User: Here is the target, a plasmid stabilization protein from Hyphomicrobiales: MRAVVFTHHARSDLRRIMRFIARRSRSKALAETFIAAALARCHRMAVRATEVGRPRPDLGPGYRSLPFGRYLIIHCYEPDRLVIVRILSAYLNADPNAIRAADDDPDDA

And here is the starting nanobody: DVQLVESGGGLVQPGGSLRLSCAASGRTSSTTVMGWFRQAPGKEREFVVAIFGPGARVDAVSLEGRFTISRDNAKNTVYLQINSLRPEDTAVYYCASFSLSSLYVTIRGRDADYWGQGTLVTVSS

Structure prediction before any mutation:
Amino acid sequence: MRAVVFTHHARSDLRRIMRFIARRSRSKALAETFIAAALARCHRMAVRATEVGRPRPDLGPGYRSLPFGRYLIIHCYEPDRLVIVRILSAYLNADPNAIRAADDDPDDA
Amino acid sequence: DVQLVESGGGLVQPGGSLRLSCAASGRTSSTTVMGWFRQAPGKEREFVVAIFGPGARVDAVSLEGRFTISRDNAKNTVYLQINSLRPEDTAVYYCASFSLSSLYVTIRGRDADYWGQGTLVTVSS
Repeated sequence: MRAVVFTHHARSDLRRIMRFIARRSRSKALAETFIAAALARCHRMAVRATEVGRPRPDLGPGYRSLPFGRYLIIHCYEPDRLVIVRILSAYLNADPNAIRAADDDPDDA
Repeated sequence: DVQLVESGGGLVQPGGSLRLSCAASGRTSSTTVMGWFRQAPGKEREFVVAIFGPGARVDAVSLEGRFTISRDNAKNTVYLQINSLRPEDTAVYYCASFSLSSLYVTIRGRDADYWGQGTLVTVSS
């Protein structure tokens, strides 16, 4: 079973998503429920024998994306861990500049 | 701090079913991850199943879906339903909890914040 590792940017993405949902819904509980579901999905990806998600060579070698609600989980598999690189909003599918803004402070770790 | 108390273990025949309970006391939150682990004689403790927040689940693929976790937040209790019991399911079953801040690592036993004392399940004819 691979360990799940979140980059600095992925952790920041999760905090931003939590704040956004809490503010828009006026419900801290709904935001926490969404974050718990996202984390469970990442761990489910790590326990599978096969690599999941659509290959994303446009983002870099080894990168994959997996839809999760209105978000994409950008990740890559390593021999003993699954690295969660970013968790990006669905609005990126309609706005290439939103994708570039999300990447303008990249975390190579 | 959190205290975890397992119950519901016992002797059961192959093919039978059993429900384990894990009552949590102390400070808990909706962001706490709860899991079940087991340790058979002479083996390392292994992951069985976990529940994230109110209901998102992760289970070990090798268990073929025979193990189901559920959570009653009003009672601060998680349950493990074990179906189609086999002799190899004989083990001490442990409840564990993880804070969300530890979720930047895998749900492995060494990452648990709190453990229960365990409850023995014996499957024999």

Where do they meet?

Advisor: With each chain numbered sequentially, not by an antibody scheme, the binder's CDR2 lies along a target helix, around Ala36, Ala40, His43 and Arg44. CDR3 also meets that helix and reaches toward the target's Phe6 and Arg11. All structures and effects here are a model's predictions, plausible but not verified by experiment.

User: In CDR3, the binder's Tyr104 rests against the target's Phe6 and Arg11. What does Y104K do?

Advisor: It is predicted to be harmless, with no real gain, so the starting design remains the baseline. Lysine leaves both partners for Ala109, the tip of the target's acidic tail, while binder Val61 picks up target Arg48. These contacts may offset the loss of the ring.

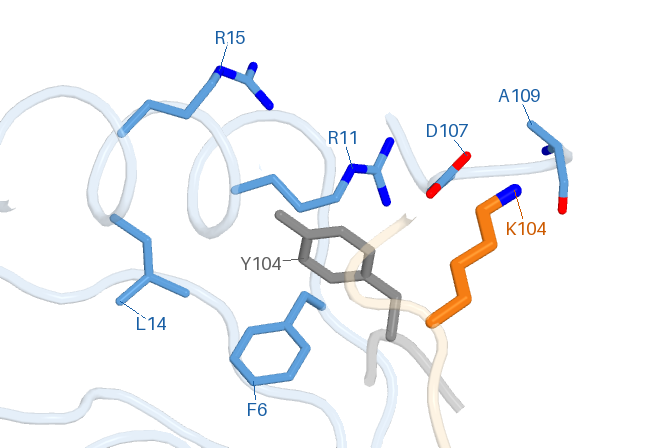
Y104K near the target's Phe6, Arg11 and Ala109, with the old side chain gray, the new one orange and target residues blue. Here and below, any dashes link polar atoms that lie close in one sampled model; a bond that most other predictions lack is treated as absent in the text.

User: The binder's Phe52, in CDR2, covers the target's Ala36, Leu39, Ala40 and His43. How does F52M fare?

Advisor: The predicted effect is strongly negative, and the model finds no reliable binding arrangement. Small alanines leave a shallow surface on the helix, which a flat, rigid ring probably covers better than flexible methionine.

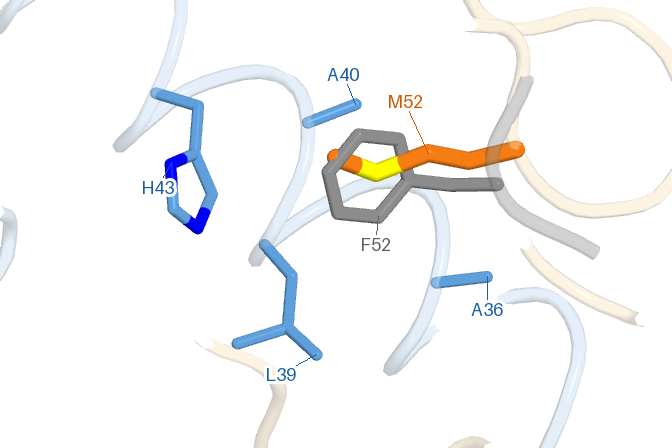
F52M beside the target's Ala36, Leu39, Ala40 and His43.

User: What about A56I, where the binder's CDR2 touches target Ala37?

Advisor: That substitution is predicted to be harmful. The binder's placement becomes uncertain, perhaps because the loop runs too close to the helix to admit a branched side chain.

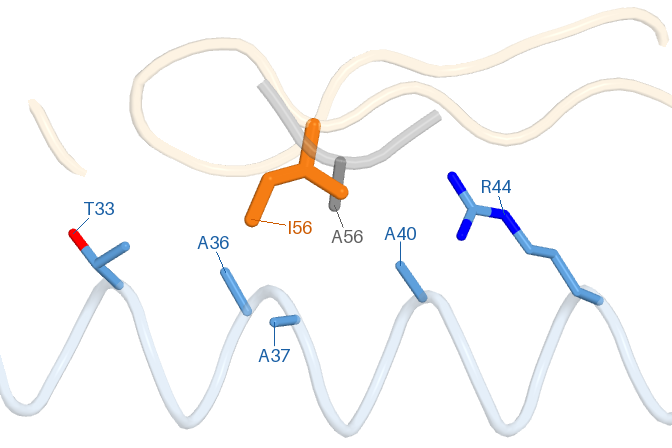
A56I with the target's Thr33, Ala36, Ala37 and Ala40.

User: Suppose F52T+Y104V replaces both the binder ring on the helix and the one against target Phe6 and Arg11.

Advisor: Together they are predicted to be very harmful, leaving no convincing complex. Both replacements are short and probably cover too little surface, though their separate shares cannot be told apart.

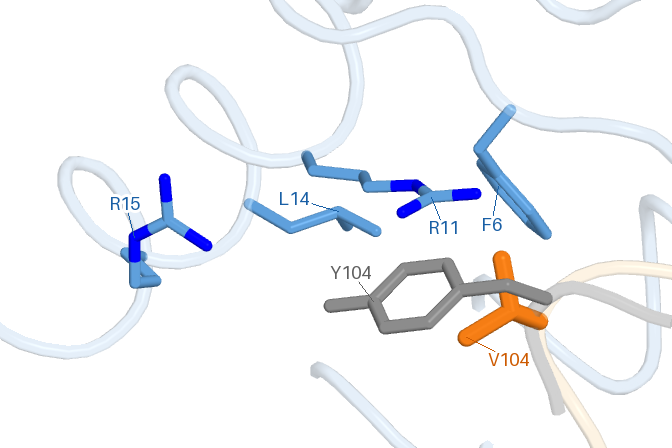
Y104V overlaid on the baseline's pose, near the target's Phe6, Arg11 and Leu14.

User: The binder's Ser102, in CDR3, has no lasting contact, and Tyr104 still meets target Phe6 and Arg11. What comes of S102D+Y104F?

Advisor: The predicted effect is positive, and this becomes the baseline. Phe104 keeps both partners and adds target Leu14, Asp102 grazes target Arg15, and binder Leu103 reaches target Met18. Losing the hydroxyl may let the ring settle among nonpolar groups, while aspartate may suit the nearby arginines. Neither substitution can take the credit alone.

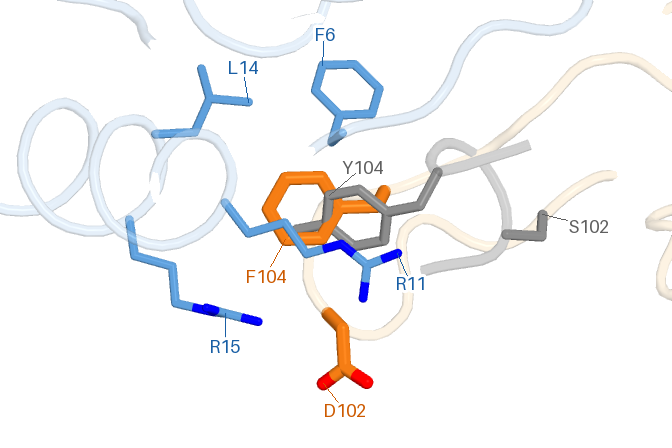
S102D+Y104F beside the target's Phe6, Arg11, Leu14 and Arg15.

User: Further along CDR3, the binder's Thr106 only brushes target Val4 and His43. And T106N?

Advisor: It is predicted to be helpful and joins the baseline. Asn106 sits against Ala3 and Val4 of the target's first strand and hydrogen-bonds to the Val4 backbone. Binder Asp102 also gains a salt bridge to target Arg11, Phe104 reaches target Leu39, and Arg108 meets target Met1, although contacts with target Val47 and Met18 lapse. An exposed strand edge offers backbone groups that an amide can pair with, which plausibly anchors the loop.

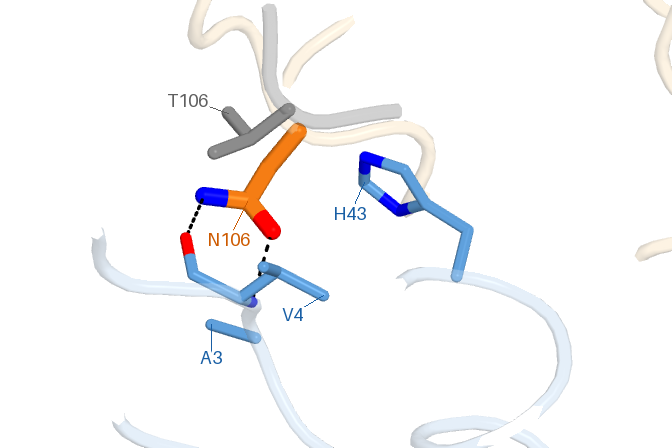
T106N next to the target's Ala3, Val4 and His43.

User: Binder Phe52 lies on the helix, and Phe104 now touches target Phe6, Arg11, Leu14 and Leu39. What happens with F52W+F104W?

Advisor: The pair has a strongly negative predicted effect. No dependable pose emerges, so tryptophan may be too bulky at one site or both.

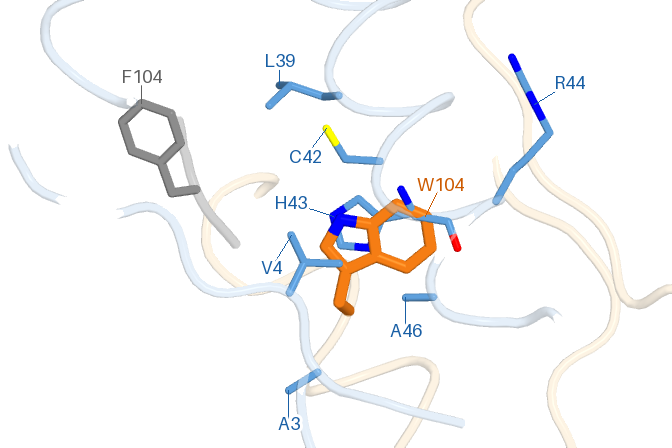
F104W overlaid on the baseline's pose, with the target's Val4, Leu39 and His43.

User: The binder's Leu103 makes only glancing contact with target Leu39. How about L103F?

Advisor: This is predicted to be severely harmful, and the model cannot place the binder with confidence. So light a contact does not explain the loss; the ring might disturb the shape of CDR3.

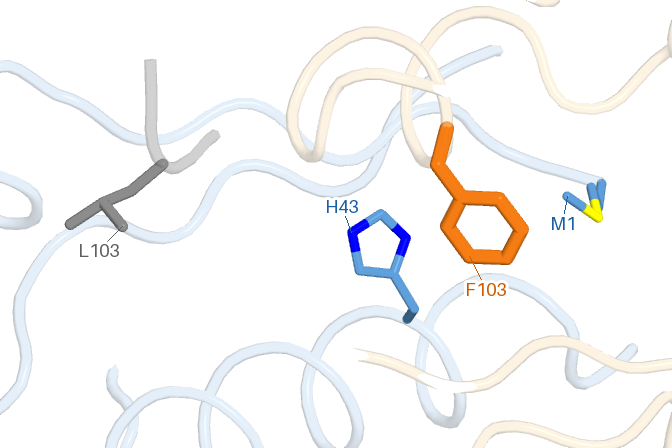
L103F overlaid on the baseline's pose, with the target's Met1 and His43.

User: F104Y+R108V changes the binder ring beside target Phe6 and Leu14, along with a CDR3 arginine lying against target Met1 and Ala3. What is the result?

Advisor: The predicted effect is sharply negative, with no settled complex. Tyrosine was compatible with the starting pose, so suspicion falls on valine, which lacks arginine's reach toward the target's N-terminus. The pairing leaves that unproven.

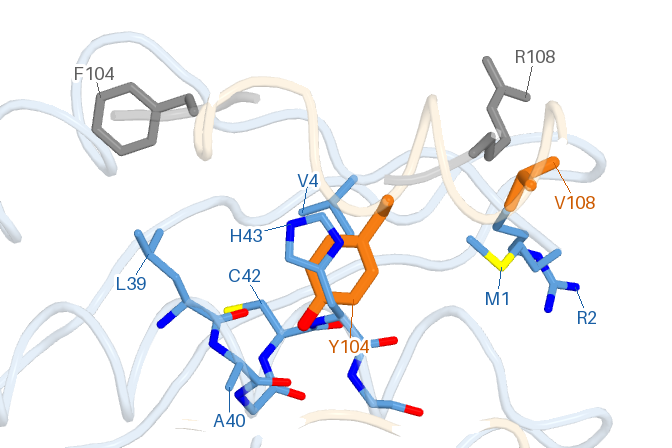
F104Y+R108V overlaid on the baseline's pose, with the target's Met1, Val4, Leu39 and His43.

User: The binder's Val105 hydrogen-bonds through its backbone to target His43. What does V105L change?

Advisor: Leucine is predicted to be very harmful. That bond survives, but the binder loses Asp102's salt bridge, Phe104's contact with target Leu39 and Asn106's bond to target Val4. Valine branches close to the backbone and favors an extended chain, so it may hold its neighbors in position.

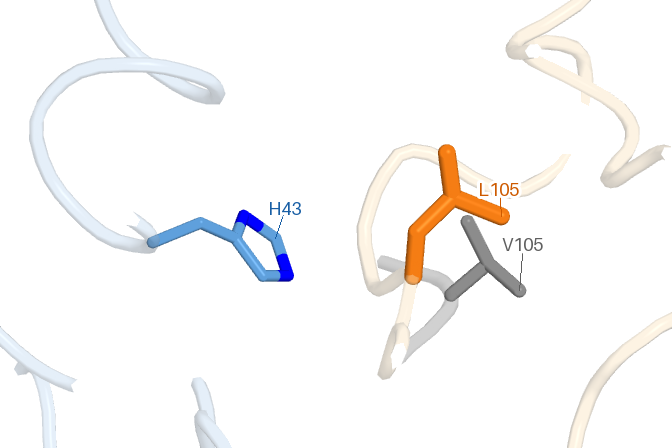
V105L beside the target's His43.

User: And I107H, where the binder's isoleucine nestles against target Met1 and His43?

Advisor: Its predicted effect is heavily negative, and no trustworthy pose remains. A polar, flat imidazole is probably a poor replacement for a hydrocarbon side chain fitted between those residues.

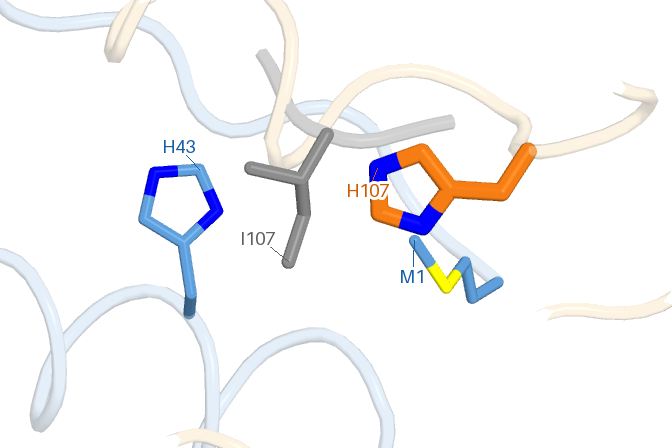
I107H overlaid on the baseline's pose, near the target's Met1 and His43.

User: Back in CDR2, the binder's Arg57 makes a backbone hydrogen bond to target Arg44. What does R57T do?

Advisor: Threonine is predicted to be helpful, and it is carried into the baseline. The backbone bond persists, while binder Asp102's salt bridge disappears, so the contacts do not explain the gain. Threonine may steady the loop, or removing a positive charge may ease the approach to an arginine-rich surface.

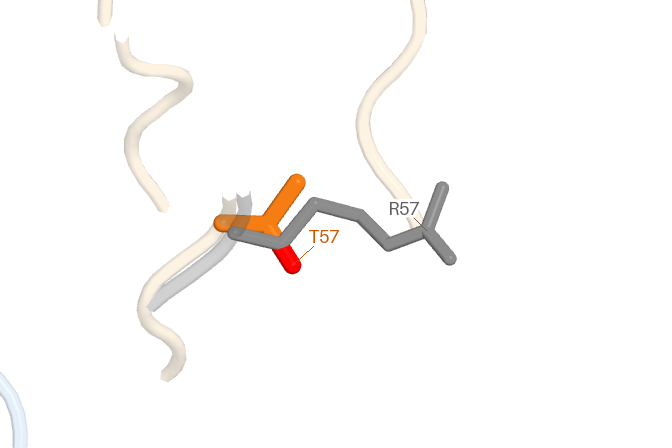
R57T, with no target residue close enough to be drawn.

User: The binder's Phe98, in CDR3, has no consistent partner, while Phe104 meets target Phe6, Arg11, Leu14 and Leu39. How does F98W+F104K compare?

Advisor: The predicted effect is about neutral, and the baseline stands. Trp98 finds no regular partner either, and Lys104 again turns to target Ala109. Binder Asn106 loses target Ala3 and its bond to Val4, but binder Leu100, Leu103 and Val105 settle against target Ile35, Leu14 and His43, respectively. The loop seems to compensate by repacking.

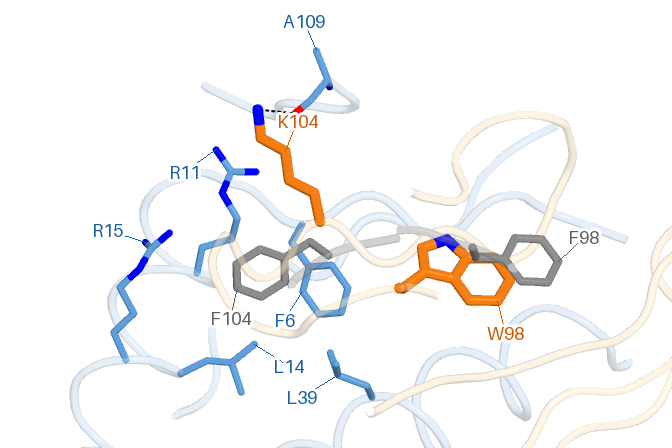
F98W+F104K with the target's Phe6, Arg11, Leu14 and Ala109.

User: What if F104W alone replaces the binder ring among those four target residues?

Advisor: It is predicted to be harmful. Trp104 keeps target Phe6 and Arg11 but loses Leu14 and Leu39, while binder Leu103 gains target Arg15 and Met18. The larger ring probably cannot sit as deeply. A pose survives here, which suggests that F52W contributed to the greater loss in the double tryptophan round.

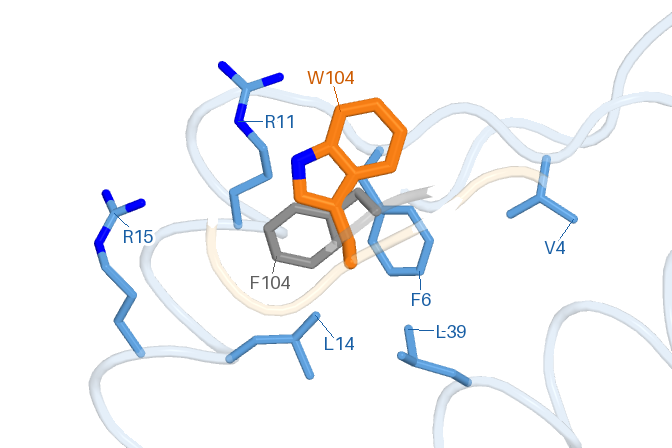
F104W among the target's Phe6, Arg11, Leu14 and Leu39.

User: The binder's Val58, in CDR2, sits among target Ala40, His43, Arg44 and Val47. What follows from V58H?

Advisor: A large negative effect is predicted. His58 makes no stable contact, binder Pro54 leaves target Thr33, and Thr57 loses its bond to target Arg44, which meets binder Ala60 and Val61 instead. Histidine seems too large and polar for this notch, displacing CDR2.

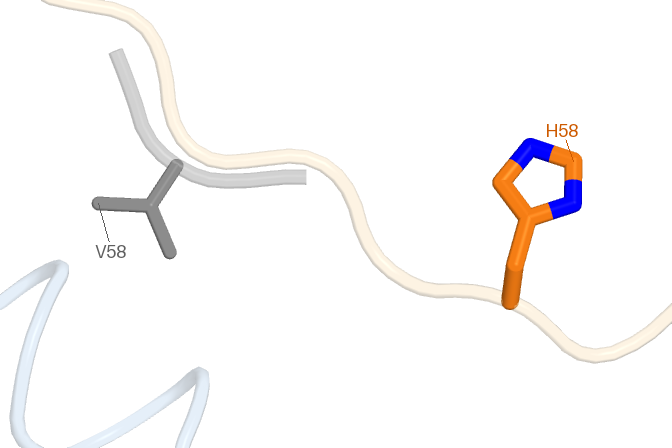
V58H with the old binder overlaid on the new pose and no target residue close enough to be drawn.

User: In the baseline, the binder's Ala56 rests on target Ala36. How does A56G turn out?

Advisor: The predicted effect is negative. Gly56 only skims target Ala40, and binder Phe52 loses target Ala36. With isoleucine also unfavorable, a methyl group seems to fill the gap without crowding it, and glycine may loosen the loop as well.

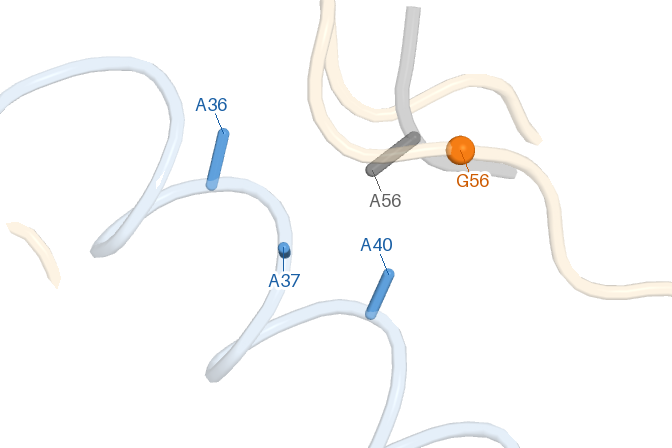
A56G near the target's Ala36, Ala37 and Ala40.

User: Which design comes out best overall?

Advisor: The one carrying R57T+S102D+Y104F+T106N, which is predicted to be far better than the start and has a confidently modelled interface: DVQLVESGGGLVQPGGSLRLSCAASGRTSSTTVMGWFRQAPGKEREFVVAIFGPGATVDAVSLEGRFTISRDNAKNTVYLQINSLRPEDTAVYYCASFSLSDLFVNIRGRDADYWGQGTLVTVSS

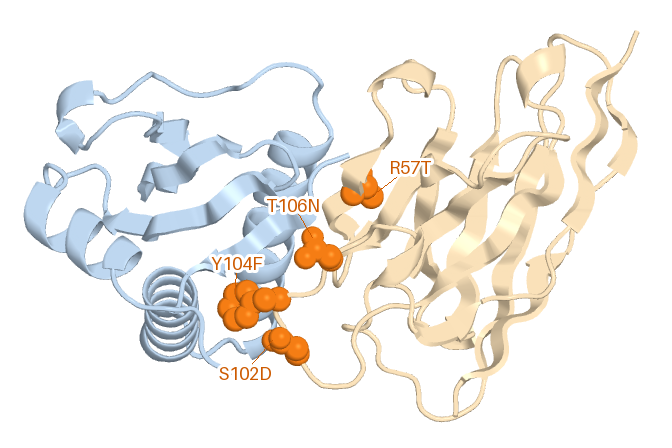
The final complex, with the target pale blue, the binder pale orange and the side chains that differ from the start as orange spheres.

User: What does this target want from a binder?

Advisor: Along the target helix from Ala36 to Val47, the predictions favor a close nonpolar fit from CDR2: phenylalanine at binder position 52, alanine at 56 and valine at 58. At 57, whose backbone bonds to target Arg44, threonine is preferred to arginine.

In CDR3, they favor Phe104 against the target's Phe6, Arg11, Leu14 and Leu39, found together with Asp102, although lysine at 104 is tolerated through different contacts. Binder Val105 and Ile107 hold target His43, Asn106 supplies an amide for the target's Val4 backbone, and Arg108 is probably worth keeping against target Met1 and Ala3.

The predictions argue against replacing binder Phe52, enlarging or removing the side chain at 56, and putting histidine at 58 or 107. They also disfavor extra bulk at 103, 104 and 105, even where the existing side chain seems to touch little.